# Mutating an antibody against a PRD domain-containing protein

The target is a PRD domain-containing protein from Enterobacterales, and the sequence here may represent just one domain.

Target: MAFIRTLLEGRNITPNAVQEQMLTSHVRAMAHRSLTGEPLPEVEESLFEEISADSLEMAKAVVEQFGNLPVEEAWLLSVHFEVAKDNL

The binder is an antibody Fv, made of VH and VL chains.

Starting design: VH: EVQLVQSGAEVKKPGESLKISCKGSGYTFTDYDLHWVRQAPGQRLEWMGSIKPKTGETAYNQKFKDRFVFSLDTSVSTAYLQISSLKAEDTAVYYCARKHLLALGYWGQGTTVTVSS VL: DIQMTQSPSSVSASVGDRVTITCSASQGVYKFLNWYQQKPGKAPKLLIYHAGILHSGVPSRFSGSGSGTDFTLTISSLQPEDFATYYCQYFGAYTSTFGGGTKLEIK

A model of the two together, with the target as the first chain:
Amino acid sequence: MAFIRTLLEGRNITPNAVQEQMLTSHVRAMAHRSLTGEPLPEVEESLFEEISADSLEMAKAVVEQFGNLPVEEAWLLSVHFEVAKDNL
Amino acid sequence: EVQLVQSGAEVKKPGESLKISCKGSGYTFTDYDLHWVRQAPGQRLEWMGSIKPKTGETAYNQKFKDRFVFSLDTSVSTAYLQISSLKAEDTAVYYCARKHLLALGYWGQGTTVTVSS
Amino acid sequence: DIQMTQSPSSVSASVGDRVTITCSASQGVYKFLNWYQQKPGKAPKLLIYHAGILHSGVPSRFSGSGSGTDFTLTISSLQPEDFATYYCQYFGAYTSTFGGGTKLEIK
Repeated sequence: MAFIRTLLEGRNITPNAVQEQMLTSHVRAMAHRSLTGEPLPEVEESLFEEISADSLEMAKAVVEQFGNLPVEEAWLLSVHFEVAKDNL
Repeated sequence: EVQLVQSGAEVKKPGESLKISCKGSGYTFTDYDLHWVRQAPGQRLEWMGSIKPKTGETAYNQKFKDRFVFSLDTSVSTAYLQISSLKAEDTAVYYCARKHLLALGYWGQGTTVTVSS
Repeated sequence: DIQMTQSPSSVSASVGDRVTITCSASQGVYKFLNWYQQKPGKAPKLLIYHAGILHSGVPSRFSGSGSGTDFTLTISSLQPEDFATYYCQYFGAYTSTFGGGTKLEIK
């Protein structure tokens, strides 16, 4: 979570309280999958076409920190970053 | 402000055709998928299908593949739903809706279509 | 084809009550499940997407949970303006399905 807060602050993004709870829950699920090897269900890339490059870039950086998660984890995580941009 | 404005109510007879318009404003029209949703009186929402303005690619609910055609005029940021050979069961409110992330975040006001003899 | 079953089909409740509405998918949809509110004569309004992400401007008394096949929408303290019909929606890349709706009536 500290790494994620650093990324968001660097891009001037502040999640609201509900968004932060959802993001934390999602990251805990990612950590569980990383530790256990539990697979992520198949997701279609085309659902995420409107995600901005910077949100996807942040999500990829977080996924790389785990070292063993598939790129689909970055697509799902990026939604949470994109939603937080709408708090302006 | 994102807005979707649909054409006005239609009263039609069986066998006629109609074309509902949905004009998008306040956003880049080609960047977001557009969906069509039907609601017959007192019934649930029914997903009819979608169209990608960037490519023209469509996806249809199999129920609506026969007489229902989605199209676009990107020069005026407008999507169309054409219904041919109208039947009484086509009486419904027809909505256009724009994708927002993983959902339909923006909706037109609806176009009421009444098909009766 | 994925079918969405909502329950209950209607519910009566009082202002201040906690209300829970459920949605079941015929097969796993992970978290690709949305919730909408529709008032009579109006277009649906997005409340929650991806099982639990609250749409911008939606009051925090609305929450969603679930994954896989079973999902809930919860209103923690019912308000008079919450009288409406609520729909769940499976949102896939190439297809989508709405549930049958739940009519919420305020006593």

The site spans a loop-rich stretch of the target, from Pro41 to Ile51, and nearby helices carrying Met22, Val79 and Val83. Numbering runs sequentially along each chain. Binder residues are marked VH or VL, and all others belong to the target.

Every structure and binding outcome here is computed, not measured. Each trial modifies the running best, initially the starting design, and only improvements carry forward.

## Trial 1: VL p.Phe32Leu

Q: Does VL p.Phe32Leu weaken or strengthen predicted binding?

A: It weakens it. In CDR-L1, the phenylalanine rests against Val43, Leu47 and Phe48, while leucine reaches only Leu47. The smaller side chain probably cannot span this hydrophobic patch.

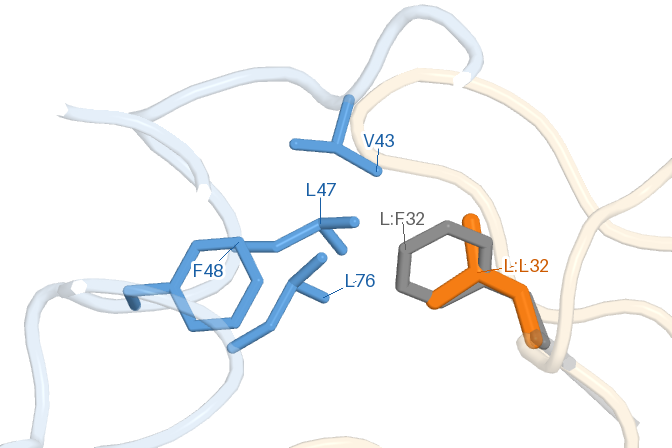
VL p.Phe32Leu near Val43, Leu47 and Phe48, with the old side chain gray, the new one orange and the target blue. Each close-up shows one of several predicted models, with close polar atoms joined by dashes; the text counts only contacts that most of the models share.

## Trial 2: VH p.Lys99Asp

Q: Is modelled binding worse or better with VH p.Lys99Asp?

A: Much worse. This CDR-H3 lysine forms a salt bridge with Glu50 and a hydrogen bond to the Leu47 backbone. With aspartate, no reliable complex emerges. A short, negative side chain can replace neither bond and likely repels Glu50.

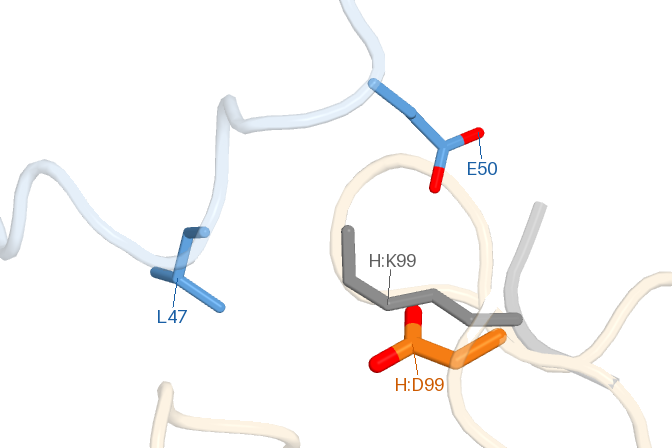
VH p.Lys99Asp laid onto the earlier design's pose, beside Leu47 and Glu50.

## Trial 3: VH p.Leu101Ile and VL p.Tyr30Arg

Q: Where does VH p.Leu101Ile with VL p.Tyr30Arg land relative to the running best?

A: Below it in predicted binding. VH Ile101 keeps the backbone hydrogen bond to Glu50 and the Glu82 contact, but its packing shifts from Glu50 to Val79. VL Arg30 stays against Pro41, loses Leu76 and bonds to the Glu42 backbone. Either mutation could be responsible.

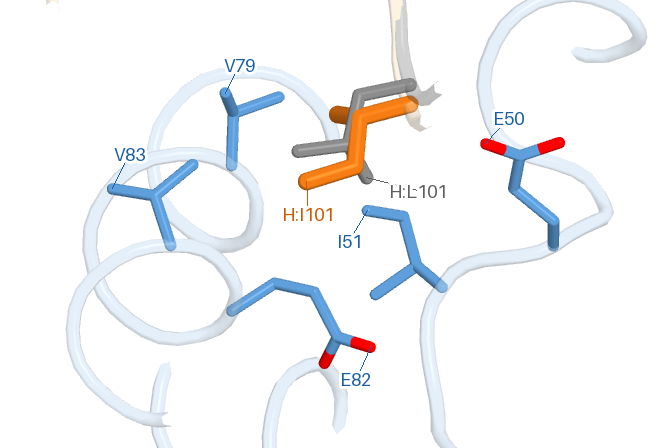
VH p.Leu101Ile among Glu50, Val79 and Glu82.

## Trial 4: VH p.Lys99Ser and VH p.His100Arg

Q: Do VH p.Lys99Ser and VH p.His100Arg weaken or strengthen computed binding?

A: They weaken it sharply, leaving the binder's placement uncertain. Serine removes the charge that paired with Glu50, while arginine replaces a histidine that only grazed Glu50 and Asp86. Moving the positive charge one position along apparently fails to compensate, though neither mutation is isolated.

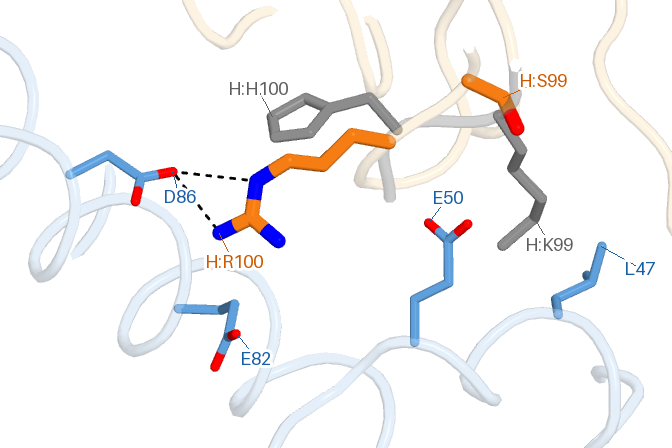
VH p.Lys99Ser and VH p.His100Arg near Leu47, Glu50 and Asp86.

## Trial 5: VH p.Leu102Tyr

Q: Is predicted binding worse or better with VH p.Leu102Tyr?

A: Far worse. This CDR-H3 leucine nestles among Leu47, Phe48 and Val79, and the tyrosine variant has no dependable fit. A bulky ring with a polar tip may be too much for that greasy space.

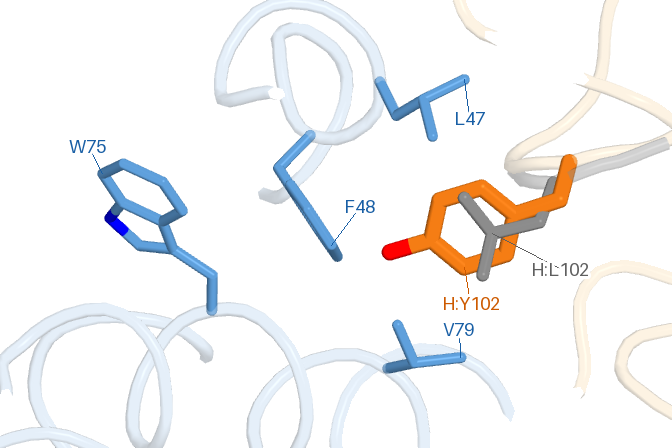
VH p.Leu102Tyr beside Leu47, Phe48 and Val79.

## Trial 6: VH p.Leu102Ile and VL p.Phe91Arg

Q: Where does VH p.Leu102Ile with VL p.Phe91Arg stand against the running best?

A: Far below it in predicted binding, with no trustworthy complex. Both original residues touch Leu47. Isoleucine branches closer to the backbone, and arginine brings charge to a nonpolar contact in CDR-L3. Either could disrupt the fit.

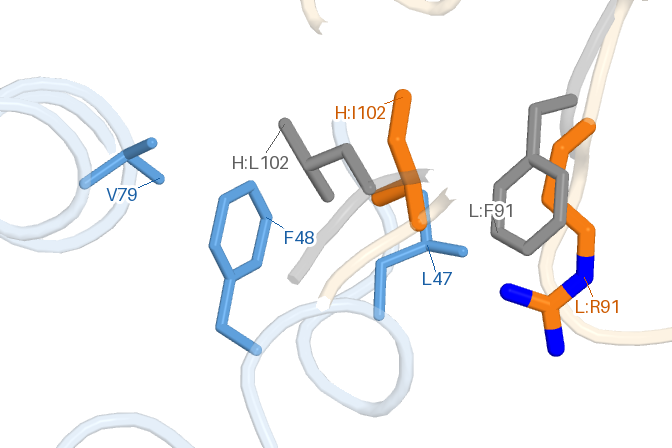
VH p.Leu102Ile and VL p.Phe91Arg around Leu47, Phe48 and Val79.

## Trial 7: VH p.Lys52Gln

Q: Does VH p.Lys52Gln weaken or strengthen modelled binding?

A: It weakens it. The CDR-H2 lysine forms a salt bridge with Glu49, whereas neutral glutamine makes no lasting contact. VL Tyr94 gains a hydrogen bond to Glu44, apparently too little to replace the charge pair.

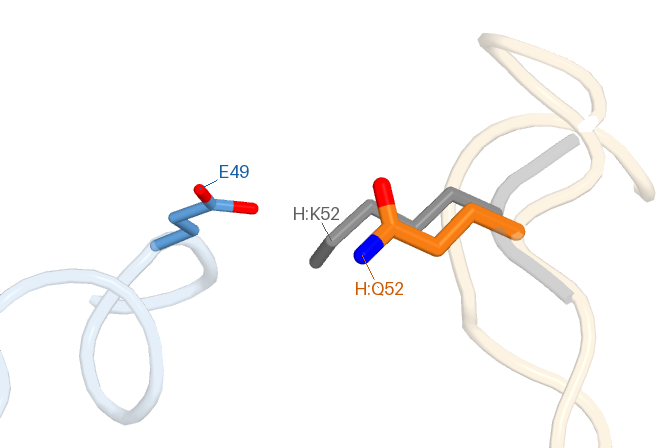
VH p.Lys52Gln near Glu49.

## Trial 8: VH p.Lys99Arg

Q: Is predicted binding worse or better with VH p.Lys99Arg?

A: Better, and this becomes the running best. Arginine keeps the Leu47 backbone bond and Glu50 salt bridge, lies against Glu50, and adds a bridge to Glu49. Its broad, charged tip seems well suited to neighboring glutamates. Elsewhere, VL Ile53 trades His80 for Met22, and VH Leu102 loses Phe48.

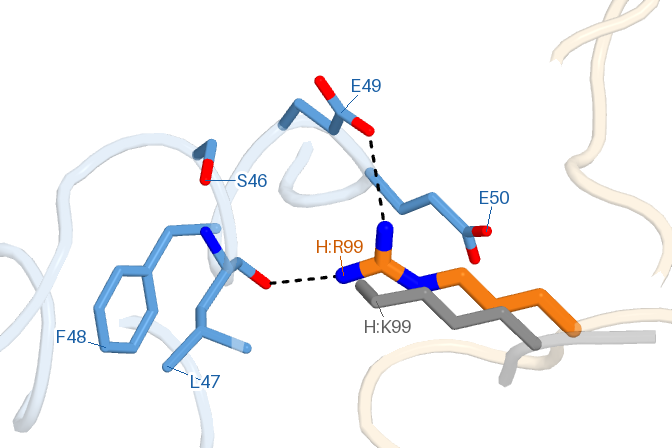
VH p.Lys99Arg beside Leu47, Glu49 and Glu50.

## Trial 9: VL p.Ile53Leu and VL p.Phe91Tyr

Q: Where does VL p.Ile53Leu with VL p.Phe91Tyr land relative to the running best?

A: On par in predicted binding, so neither is kept. VL Leu53 still touches Met22 and Val83, and VL Tyr91 still meets Leu47. These conservative swaps find no new partners.

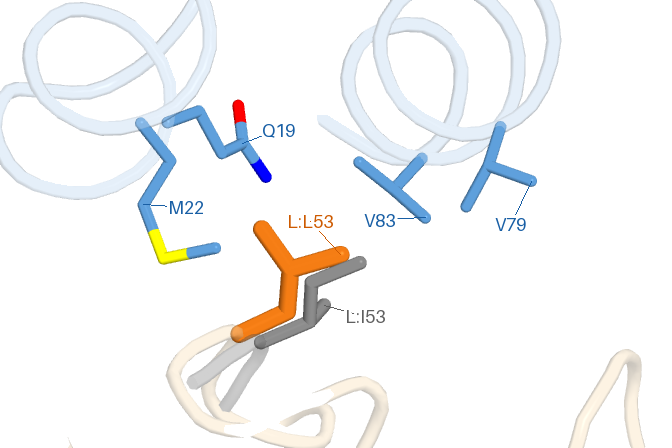
VL p.Ile53Leu near Met22 and Val83.

## Trial 10: VH p.Arg99Tyr

Q: Does VH p.Arg99Tyr weaken or strengthen computed binding?

A: It weakens it greatly, and the model cannot place the binder with confidence. Tyrosine cannot reproduce the salt bridges to Glu49 and Glu50. Taken with the aspartate and serine variants, this suggests the position needs a long, positive side chain.

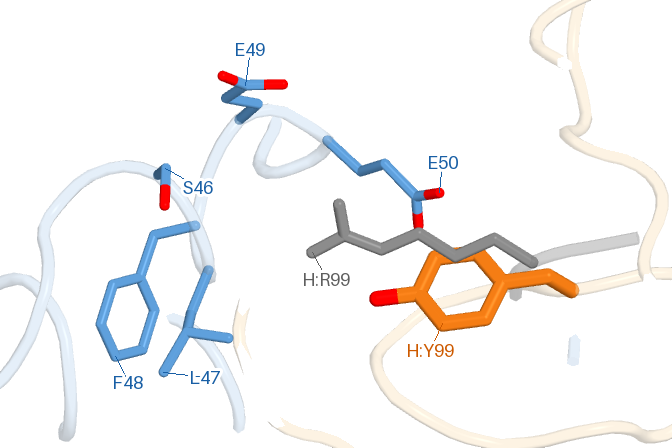
VH p.Arg99Tyr beside Leu47, Glu49 and Glu50.

## Trial 11: VL p.Tyr49Arg

Q: Is modelled binding worse or better with VL p.Tyr49Arg?

A: Worse. This framework position touches Val83 either way, but the arginine finds no acidic partner, which may be the cost. Other shifts are mixed: VH Arg99 gains a Ser46 backbone bond but loses its packing against Glu50, VH Leu102 regains Phe48, and VL Ile53 swaps Met22 for His80.

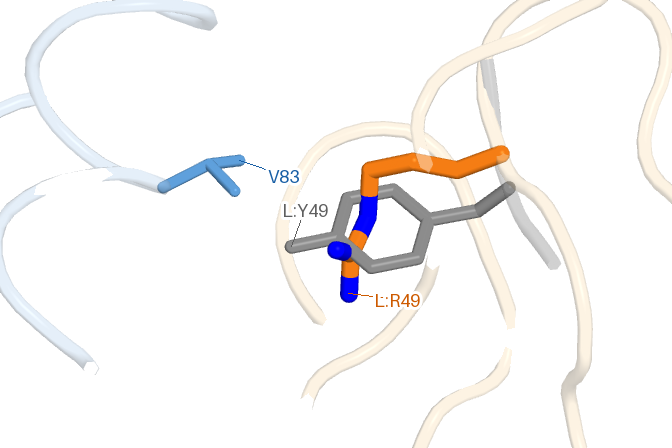
VL p.Tyr49Arg next to Val83.

## Trial 12: VH p.Tyr32His and VL p.Leu33Val

Q: Where does VH p.Tyr32His with VL p.Leu33Val stand against the running best?

A: About level in predicted binding, so the pair is dropped. In CDR-H1, histidine preserves the contact with Glu50 and adds a hydrogen bond, without evident benefit. VL position 33 makes no consistent target contact in either form.

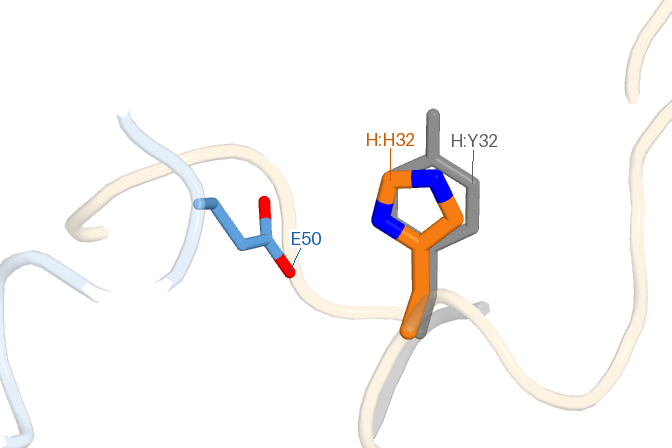
VH p.Tyr32His beside Glu50.

## Trial 13: VH p.Leu101Thr

Q: Does VH p.Leu101Thr weaken or strengthen predicted binding?

A: It weakens it severely. Threonine retains the backbone bond to Glu50 but no longer packs against Glu50 or Glu82, and VH Arg99 loses its Glu49 bridge. New hydrogen bonds, from VH His100 to Asp86 and VL Tyr94 to Ser46, do not compensate. Leucine's nonpolar reach probably helps seat CDR-H3.

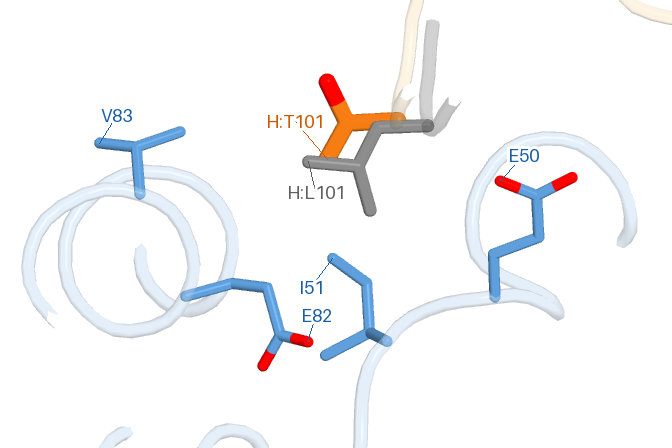
VH p.Leu101Thr near Glu50 and Glu82.

## Trial 14: VL p.Tyr94Lys

Q: Is computed binding worse or better with VL p.Tyr94Lys?

A: Neither; it is essentially unchanged, and the tyrosine stays. Its ring lies against Glu44, which lysine only brushes. Despite the opposite charges, no salt bridge appears.

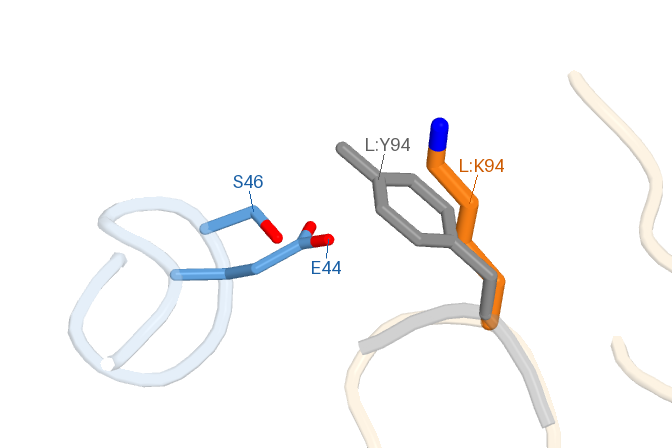
VL p.Tyr94Lys near Glu44 and Ser46.

## Trial 15: VL p.Ile53Phe

Q: Where does VL p.Ile53Phe land relative to the running best?

A: Above it in predicted binding, so it carries forward. In CDR-L2, phenylalanine keeps Met22 and Val83 while also reaching Gln19 and His80. The ring seems to cover helical surface that isoleucine and leucine leave open.

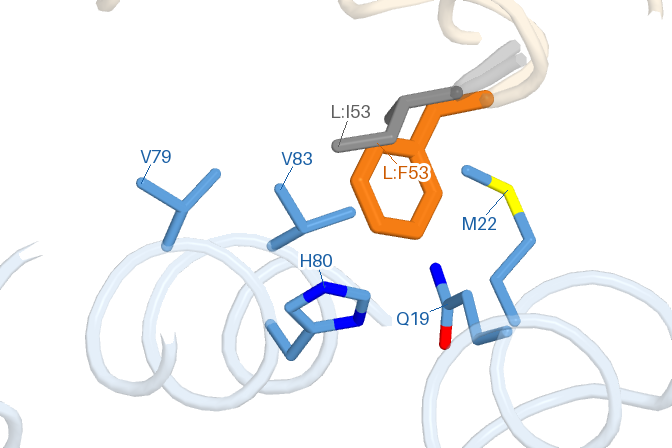
VL p.Ile53Phe among Gln19, Met22, His80 and Val83.

## Trial 16: VL p.Tyr30Met and VL p.Tyr49Phe

Q: Do VL p.Tyr30Met and VL p.Tyr49Phe weaken or strengthen modelled binding?

A: They strengthen it, and both join the running best. VL Met30 keeps Pro41 and exchanges Leu76 for Val43, while VL Phe32 picks up Leu76. VL Phe49 stays against Val83. Both mutations remove a hydroxyl near nonpolar surface, which may help, but their contributions cannot be separated.

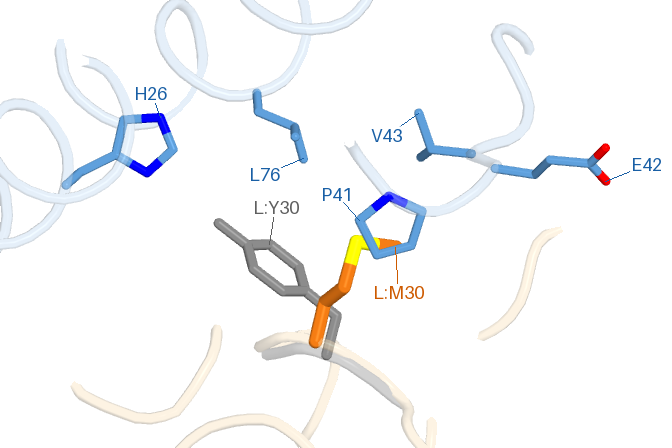
VL p.Tyr30Met near Pro41, Val43 and Leu76.

## Trial 17: VL p.Gly92Lys

Q: Is predicted binding worse or better with VL p.Gly92Lys?

A: Worse. The glycine grazes Leu47, and lysine makes only glancing contact with Leu47 and Glu44. The VL Ala93 backbone gains a hydrogen bond to Glu44, but VL Tyr94 loses its hold on that residue. Replacing flexible glycine may reshape CDR-L3.

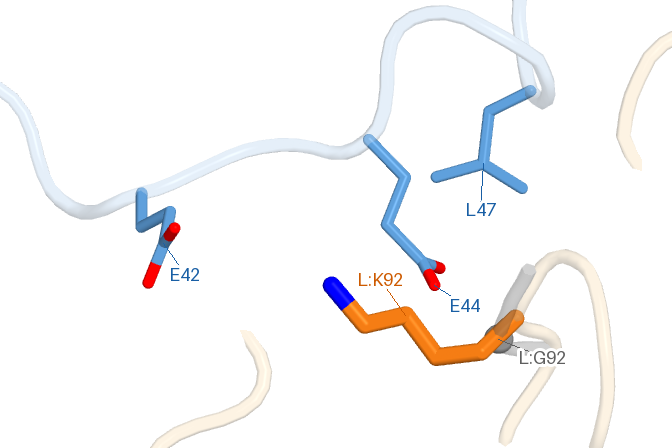
VL p.Gly92Lys near Glu44 and Leu47.

## The resulting design

The overall best comes from trial 16 and carries VH p.Lys99Arg, VL p.Tyr30Met, VL p.Tyr49Phe and VL p.Ile53Phe. Its predicted binding is far better than the starting design's, and its interface is modelled with confidence.

Final design: VH: EVQLVQSGAEVKKPGESLKISCKGSGYTFTDYDLHWVRQAPGQRLEWMGSIKPKTGETAYNQKFKDRFVFSLDTSVSTAYLQISSLKAEDTAVYYCARRHLLALGYWGQGTTVTVSS VL: DIQMTQSPSSVSASVGDRVTITCSASQGVMKFLNWYQQKPGKAPKLLIFHAGFLHSGVPSRFSGSGSGTDFTLTISSLQPEDFATYYCQYFGAYTSTFGGGTKLEIK

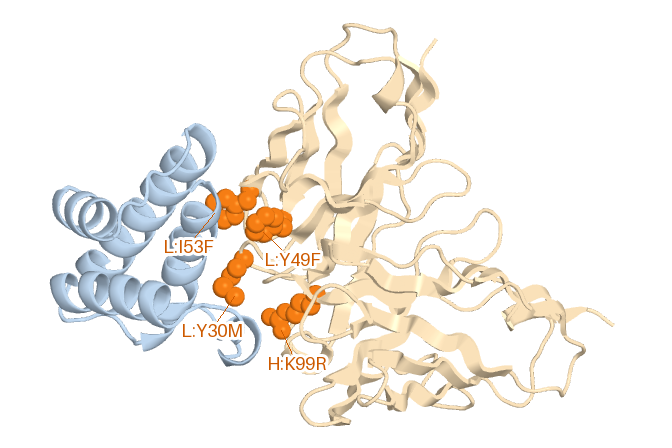
The final complex, with the target pale blue, the binder pale orange and side chains that differ from the start as orange spheres.

## What this target wants from a binder

The predictions favor positive charge aimed at Glu49 and Glu50: arginine at VH 99 and lysine at VH 52. Beside them, they favor leucine at VH 101, against Glu50 and Glu82, and at VH 102, against Leu47 and Val79.

On VL, the models prefer nonpolar coverage. VL Phe32 spans the patch around Leu47, VL Phe53 reaches across Met22, His80 and Val83, and VL Met30 and VL Phe49 help as a pair. VL 94 appears more forgiving.

The predictions argue against removing the charge at VH 99 or VH 52, shrinking VH 101 or VL 32, and putting tyrosine at VH 102. Although the site is acidic, added positive charge at VL 49 or VL 92 finds no salt bridge and lowers predicted binding.